# Designing a minibinder against a VapC toxin

The target is a VapC family toxin from a type II toxin-antitoxin system of Saccharibacillus brassicae. Its binding site spans helical and loop segments, with nonpolar side chains lying close to several acidic ones.

Target sequence: MGRNFIFGRSGILIRPYQKDAGGVGLNYLFDTNAAIELSKVYKEPYENEVQSLFGKLLVQGSLVFYSVITQAEFLSGKSKVNNIDFVNYFELEEAEEFLSVTPIIAKTAGNLRDKLSTMDQPIKIKMPDALILATAITHDLVLVTADADFRFSKILGVETFIFKPAAGIEGI

The starting binder has 80 residues and meets the site with two helices, mainly the second.

Starting sequence: SQEEEDRALLAETRGLIEEAISSLGEVNGMLDALAGDEEAAETIKELKEINRDLIKIIFDLKVKRQRVRERIAAAEAARQ

This is the structural model for those sequences.
């Protein structure tokens, strides 16, 4: 009941550029490791923080997005993915959840790399990471990642959900 | 017509996604209720498996929904 009202009253389940106001439901950006973790199919149960998070986000009406960079990286490893539904999903040419790297995102990524490199304690990040952070900034998204080094993203106003891959799969 | 069938299929697919999300809510509620119950370990395991399976179903339905959307869009473009 209330979930349908929240979806309907927000009026937008699919607006890549709409910014959520503070105190309203948050939306999320899953990076490549998060997408891989979400896609896992296993014969024996194990703790999967990303699948648990995803289910809760859907129930509360939060939107989950992926950069086209994540799409490319997921597909580059598709031969190792044992979940055909996810491969078919990421093969889609269009989906409302796929966020393009726009000129604004590219500009933001360049500027944030410069900002981080000029700090008293400089932080050096690779361009794909800068583009992911720029996507999160531009769309006001919480970044979901396995990389604990992203805790610095608070300096940029980007909240993170940092997860550990399921036991025995660290370093994905 | 084929377009009418595709619109009905789109509506059906959207409804199935909403049903799957509702089922995720039930599973999450049961997991929350059982959190910290050491005697419920096997039940928690089964609920997590159901959660994974529902997520898989949702992604399969999202692909189906997108394919139907593409067919409707192509039919509309052909009439332009």
């Amino acid at each position: 009941m209330g979930r349908n009202f929240i979806f309907g009253r927000s009026g937008i389940l699919i607006r890549p550029y709409q910014k959520d106001a503070g105190g309203v439901g948050l939306n999320y950006l899953f990076d490549t490791n998060a997408a891989i973790e979400l896609s896992k199919v296993y014969k024996e149960p194990y703790e999967n923080e990303v699948q648990s998070l995803f289910g809760k986000l859907l129930v509360q009406g939060s939107l989950v997005f992926y950069s086209v960079i994540t799409q490319a990286e997921f597909l580059s490893g598709k031969s190792k993915v044992n979940n055909i539904d996810f491969v078919n999903y990421f093969e889609l040419e269009e989906a409302e959840e796929f966020l393009s790297v726009t000129p604004i995102i590219a500009k933001t990524a360049g500027n944030l790399r410069d900002k981080l490199s000029t700090m008293d304690q400089p932080i050096k990040i690779k361009m794909p990471d800068a583009l992911i952070l720029a996507t999160a900034i531009t769309h006001d998204l919480v970044l979901v990642t396995a990389d604990a080094d992203f805790r610095f993203s608070k300096i940029l106003g980007v909240e993170t959900f940092i997860f550990k891959p399921a036991a025995g799969i660290e370093g994905i | 017509s084929q377009e009418e069938e595709d619109r009905a299929l789109l509506a059906e697919t959207r409804g199935l996604i909403e049903e799957a999300i509702s089922s995720l809510g039930e599973v999450n509620g049961m997991l929350d209720a059982l959190a910290g119950d050491e005697e419920a370990a096997e039940t928690i395991k089964e609920l997590k498996e159901i959660n994974r399976d529902l997520i898989k179903i949702i992604f399969d339905l999202k692909v189906k929904r997108q394919r139907v959307r593409e067919r409707i869009a192509a039919a509309e473009a052909a009439r332009q």

All structures and outcomes here come from computer prediction, and real binding may differ. Each mutant is built on, and compared with, the baseline, meaning the best design so far. Mutations always refer to the binder.

## 1. L24M and K56A

Binder L24, in the first helix, rests on target G55 and L58. Binder K56, in the second, forms a salt bridge with target D85. The mutant is superior by the score and becomes the baseline.

The pose shifts: M24 touches target G55, A56 meets target V41 and Y42, and binder R52 moves its backbone-directed hydrogen bond from target Y42 to V41. The salt bridge is evidently dispensable, though neither mutation can be credited alone.

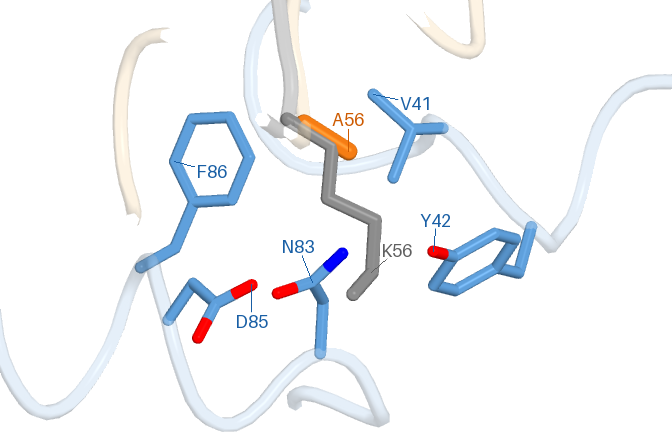
K56A beside target V41, Y42 and D85, with the old side chain gray, the new one orange and target residues blue. Throughout, dashed lines are the polar contacts of just the one model drawn; the text goes by what most predictions agree on, which may be fewer bonds.

## 2. K45S and F59R

In the second helix, K45 touches target Y46, while F59 sits among target L38, F54, F86 and Y89. This pair scores far below the baseline.

No reliable pose emerges. The likely cause is putting a charged arginine into a nonpolar, largely aromatic pocket, although K45S may contribute.

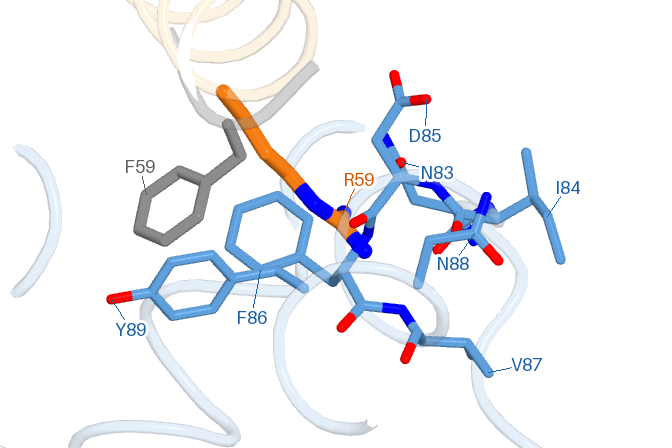
F59R near target D85, F86 and Y89, with the mutant laid onto the earlier pose.

## 3. N28Q and A56K

First-helix N28 only grazes target G55, K56 and V59, and binder A56 lies against target V41 and Y42. The score is essentially unchanged, so the baseline stays.

In a shifted pose, Q28 reaches target K56 and the restored binder lysine pairs with target D85. Binder R52 loses hydrogen bonds to the backbone of target V41, E44 and P45 while gaining one to Y42, so gains and losses may cancel.

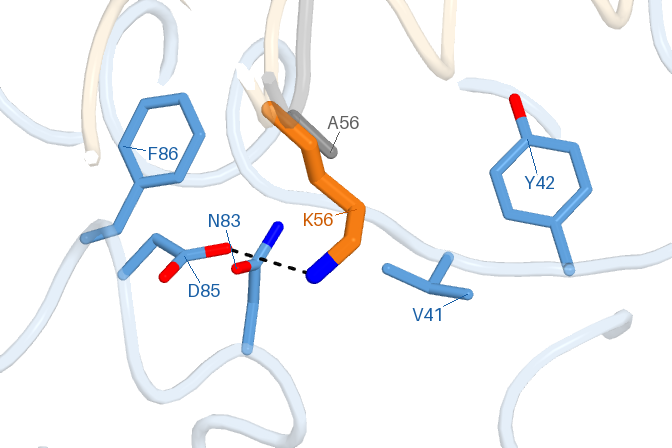
A56K with target V41, Y42, N83 and D85.

## 4. K48E, I55M, D60E and V63A

All four lie along the second helix. K48 touches target Y46 and E47, and I55 fits against target L38, V41, Q51 and F54. D60 sits by the like-charged target D85, and V63 contacts target N88 and Y89. By the score, the mutant is greatly inferior.

E48 brings a negative charge to target E47, and E60 keeps one beside D85. M55 retains only target Q51 and F54, while A63 hardly reaches the surface. Added repulsion and thinner packing probably combine.

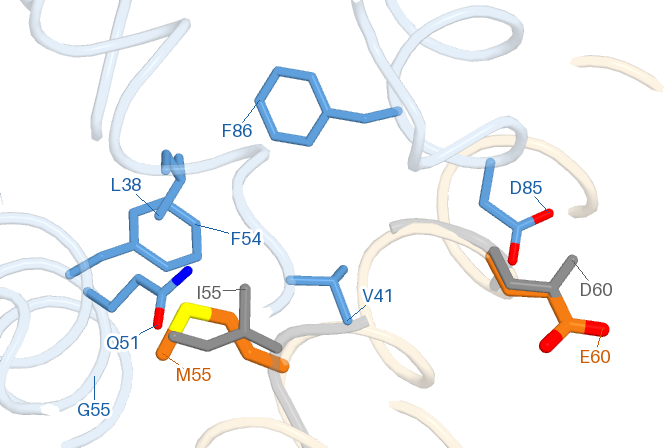
I55M and D60E among target L38, V41, Q51, F54 and D85.

## 5. A56K and K62R

Binder A56 contacts target V41 and Y42. Farther along its helix, K62 leans on target Y89 and forms a salt bridge with E97. The mutant scores level with the baseline and is set aside.

R62 preserves both interactions, as expected of another long, positive side chain. The lysine at 56 merely brushes target N83 and D85, apparently adding little.

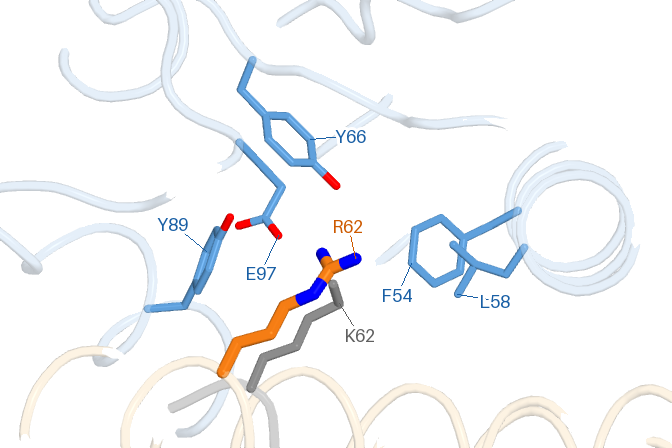
K62R near target F54, Y89 and E97.

## 6. K48V, R52I, I58W and V63L

On the second helix, K48 touches target Y46 and E47, and R52 hydrogen-bonds to the backbone of target V41, E44 and P45. I58 meets target L58, and V63 meets target N88 and Y89. The result is inferior by the score.

The binder shifts, and all four new residues find contacts: V48 with target P45 to E47, I52 with E47 and Q51, W58 with F54 and L58, and L63 with N88 and L92. Isoleucine's side chain cannot hydrogen-bond, however, and the extra nonpolar contact may not repay that loss.

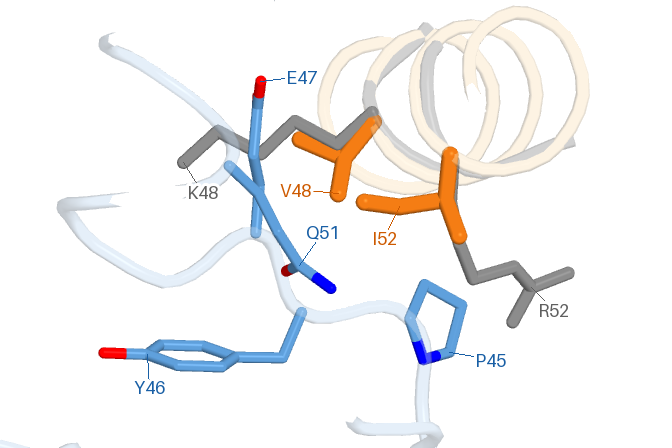
R52I and K48V by target P45, Y46, E47 and Q51, with the old binder laid onto the new pose.

## 7. K45I and I58V

Binder K45 rests on target Y46, and binder I58 on target L58. These mutations leave the score about where it was, and neither is kept.

I45 still touches Y46, suggesting that this contact needs no charge. The shorter V58 nearly loses target L58, but binder M24 moves onto it and may compensate.

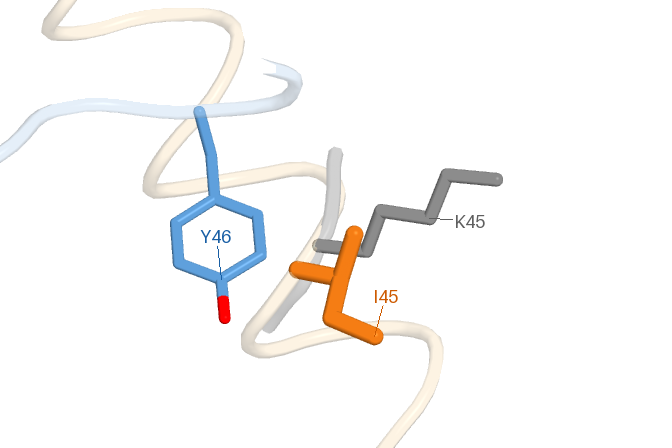
K45I beside target Y46.

## 8. K62R and E70M

Binder K62 contacts target Y89 and pairs with E97. E70, later in the same helix, only skims target E94. The mutant ties with the baseline, which stands.

R62 keeps Y89 but this time lacks the salt bridge, and M70 has no lasting contact. The charge pair with E97 therefore seems to matter little.

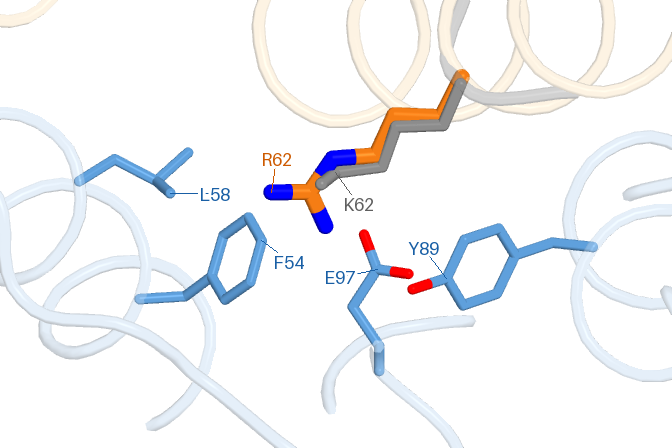
K62R with target F54, L58, Y89 and E97.

## 9. N28Q, A35E, K48R and N51H

Binder N28 is in faint contact with target G55, K56 and V59, while A35, in a loop, has no steady partner. K48 touches target Y46 and E47, and N51 also touches E47. The mutant scores above the baseline, and all four mutations carry forward.

Q28 hydrogen-bonds to the backbone of target G55 and lies against K56 and V59. H51 adds a hydrogen bond to target E47, R48 keeps the lysine's partners, and E35 stays clear. The new hydrogen bonds plausibly help, but N28Q brought no gain alongside A56K, so the credit belongs to the set.

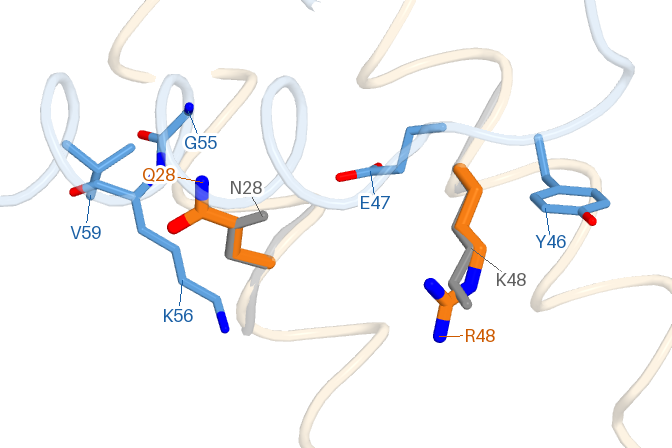
N28Q and K48R near target Y46, E47, G55, K56 and V59, with the old binder laid onto the new pose.

## 10. E18I, E49Y, I50K and R52Y

Binder E18 and I50 have no regular target contact, and E49 just reaches target P45. R52 hydrogen-bonds to the backbone of target E44 and P45. The score shows no clear difference, and the baseline is retained.

I18 and K50 remain off the interface, while the shifted pose lets Y49 touch target I172. Y52 hydrogen-bonds to target N83 and the S39 backbone, and contacts K40, V41, Q51 and F86. Unlike isoleucine, tyrosine offers replacement hydrogen bonds, which may be why it is tolerated.

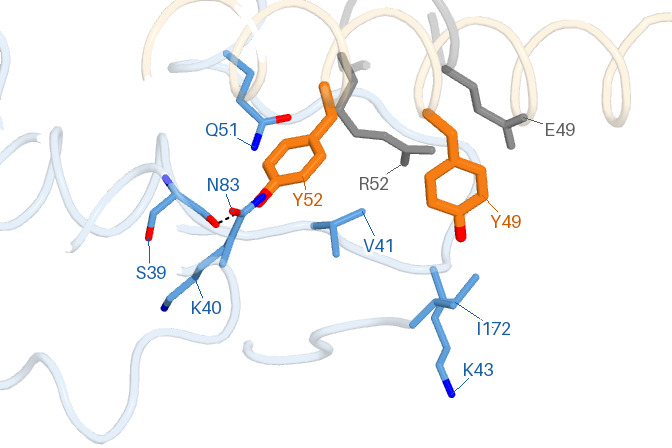
R52Y and E49Y with target S39, K40, V41, N83 and I172.

## 11. E19L and E26D

In the first helix, E19 has no stable partner on the target, and E26 touches target I14. This mutant scores on a par with the baseline and is not adopted.

Neither new residue holds a contact, so the touch on I14, outside the main site, appears expendable.

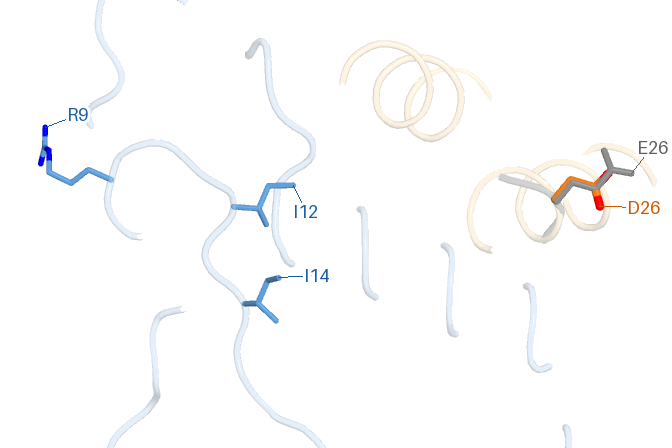
E26D near target R9, I12 and I14.

## 12. R48K, H51E, A56K and D60P

Binder R48 touches target Y46 and E47, and H51 hydrogen-bonds to E47. A56 contacts target Y42, and D60 remains next to target D85. The score barely moves, leaving the baseline in place.

K48 forms a salt bridge with target E47, and binder K56 meets target V41 and Y42, with a backbone hydrogen bond to the latter. P60 removes the like-charge pairing at D85, but E51 creates one at E47. These effects may offset each other.

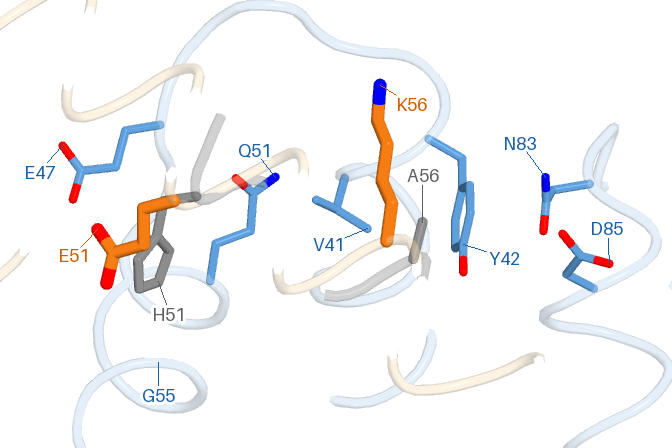
A56K and H51E with target V41, Y42, E47 and D85.

## 13. D60P and K62A

Binder D60 faces the negative charge of target D85, while K62 has its contact with target Y89 and salt bridge to E97. Together the mutations score above the baseline, and both are kept.

P60 touches D85 without a charge, and A62 still meets Y89. As the pose shifts, binder I55 gains target G55 but loses L38, and binder Q66 gains target A95. Relief of repulsion may contribute, as may a local change in shape, since proline tends to disturb helices. Neither mutation is tested alone.

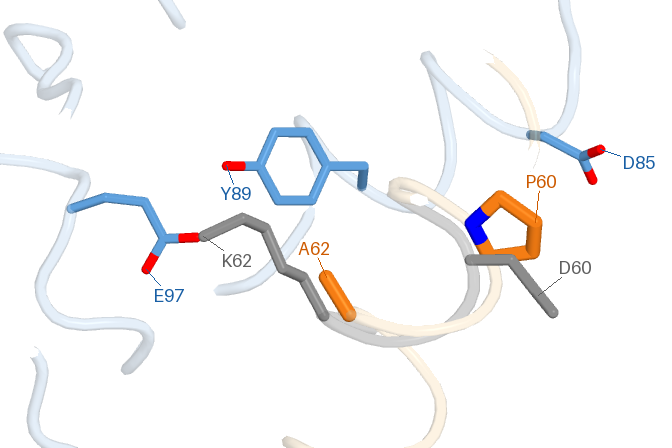
K62A and D60P beside target D85, Y89 and E97.

## 14. I55N and I58L

Binder I55 sits against target Q51, F54 and G55, and binder I58, a turn away, against target L58. The mutant falls far below the baseline in score.

The prediction gives no dependable pose. Leucine is a conservative change, so suspicion falls on the polar asparagine, which would be poorly suited to covering target F54.

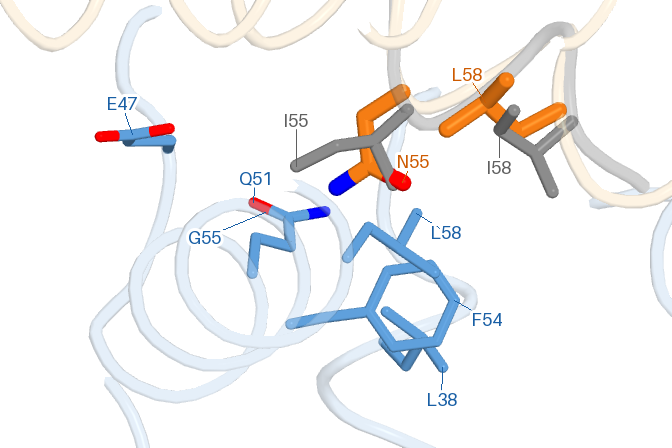
I55N and I58L near target Q51, F54, G55 and L58, with the mutant laid onto the earlier pose.

## 15. R48A and H51E

Both old residues engage target E47, R48 through a salt bridge and H51 through a hydrogen bond. The mutant scores about the same as the baseline, which is kept.

The pose shifts, leaving A48 without a steady contact and E51 faintly touching target G55. Losing both bonds costs surprisingly little, and the contacts do not explain why.

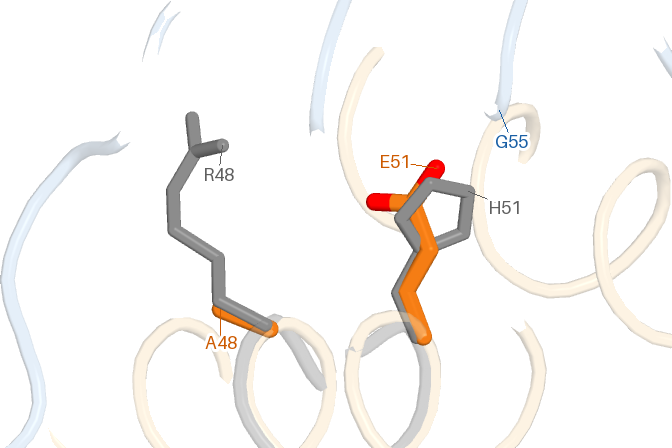
H51E and R48A with target G55, the old binder laid onto the new pose.

## The final design

Mutant 13 is the best overall, scoring far above the start with a confidently predicted interface. It carries L24M, N28Q, A35E, K48R, N51H, K56A, D60P and K62A.

Final sequence: SQEEEDRALLAETRGLIEEAISSMGEVQGMLDALEGDEEAAETIKELREIHRDLIAIIFPLAVKRQRVRERIAAAEAARQ

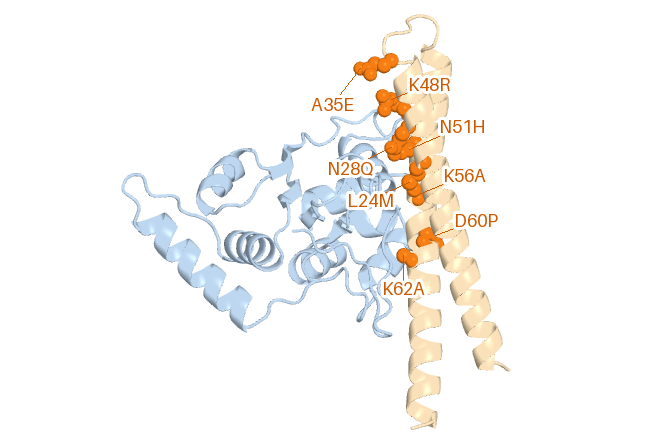
The final complex, with the target pale blue, the binder pale orange and side chains that differ from the start as orange spheres.

## What this target wants

The predictions favor a nonpolar core on the binder's second helix: F59 among target L38, F54, F86 and Y89, I55 against target F54, and V63 by target Y89 and L92. Binder I21, M24 and I58 cover target L58. Every mutant altering 55, 59 or 63 scores lower, though always with other mutations present. Charged or polar residues at 55 and 59 look especially risky.

Around that core, the predictions favor hydrogen-bonding side chains, such as Q28 reaching the target G55 backbone and arginine or tyrosine at binder 52. R48 and H51 suit target E47 but appear replaceable. Small residues suffice at binder 56 and 62, whose salt bridges bring no clear predicted benefit. Acidic side chains held close to target E47 or D85 are best avoided, and the top-scoring design has an uncharged proline at 60.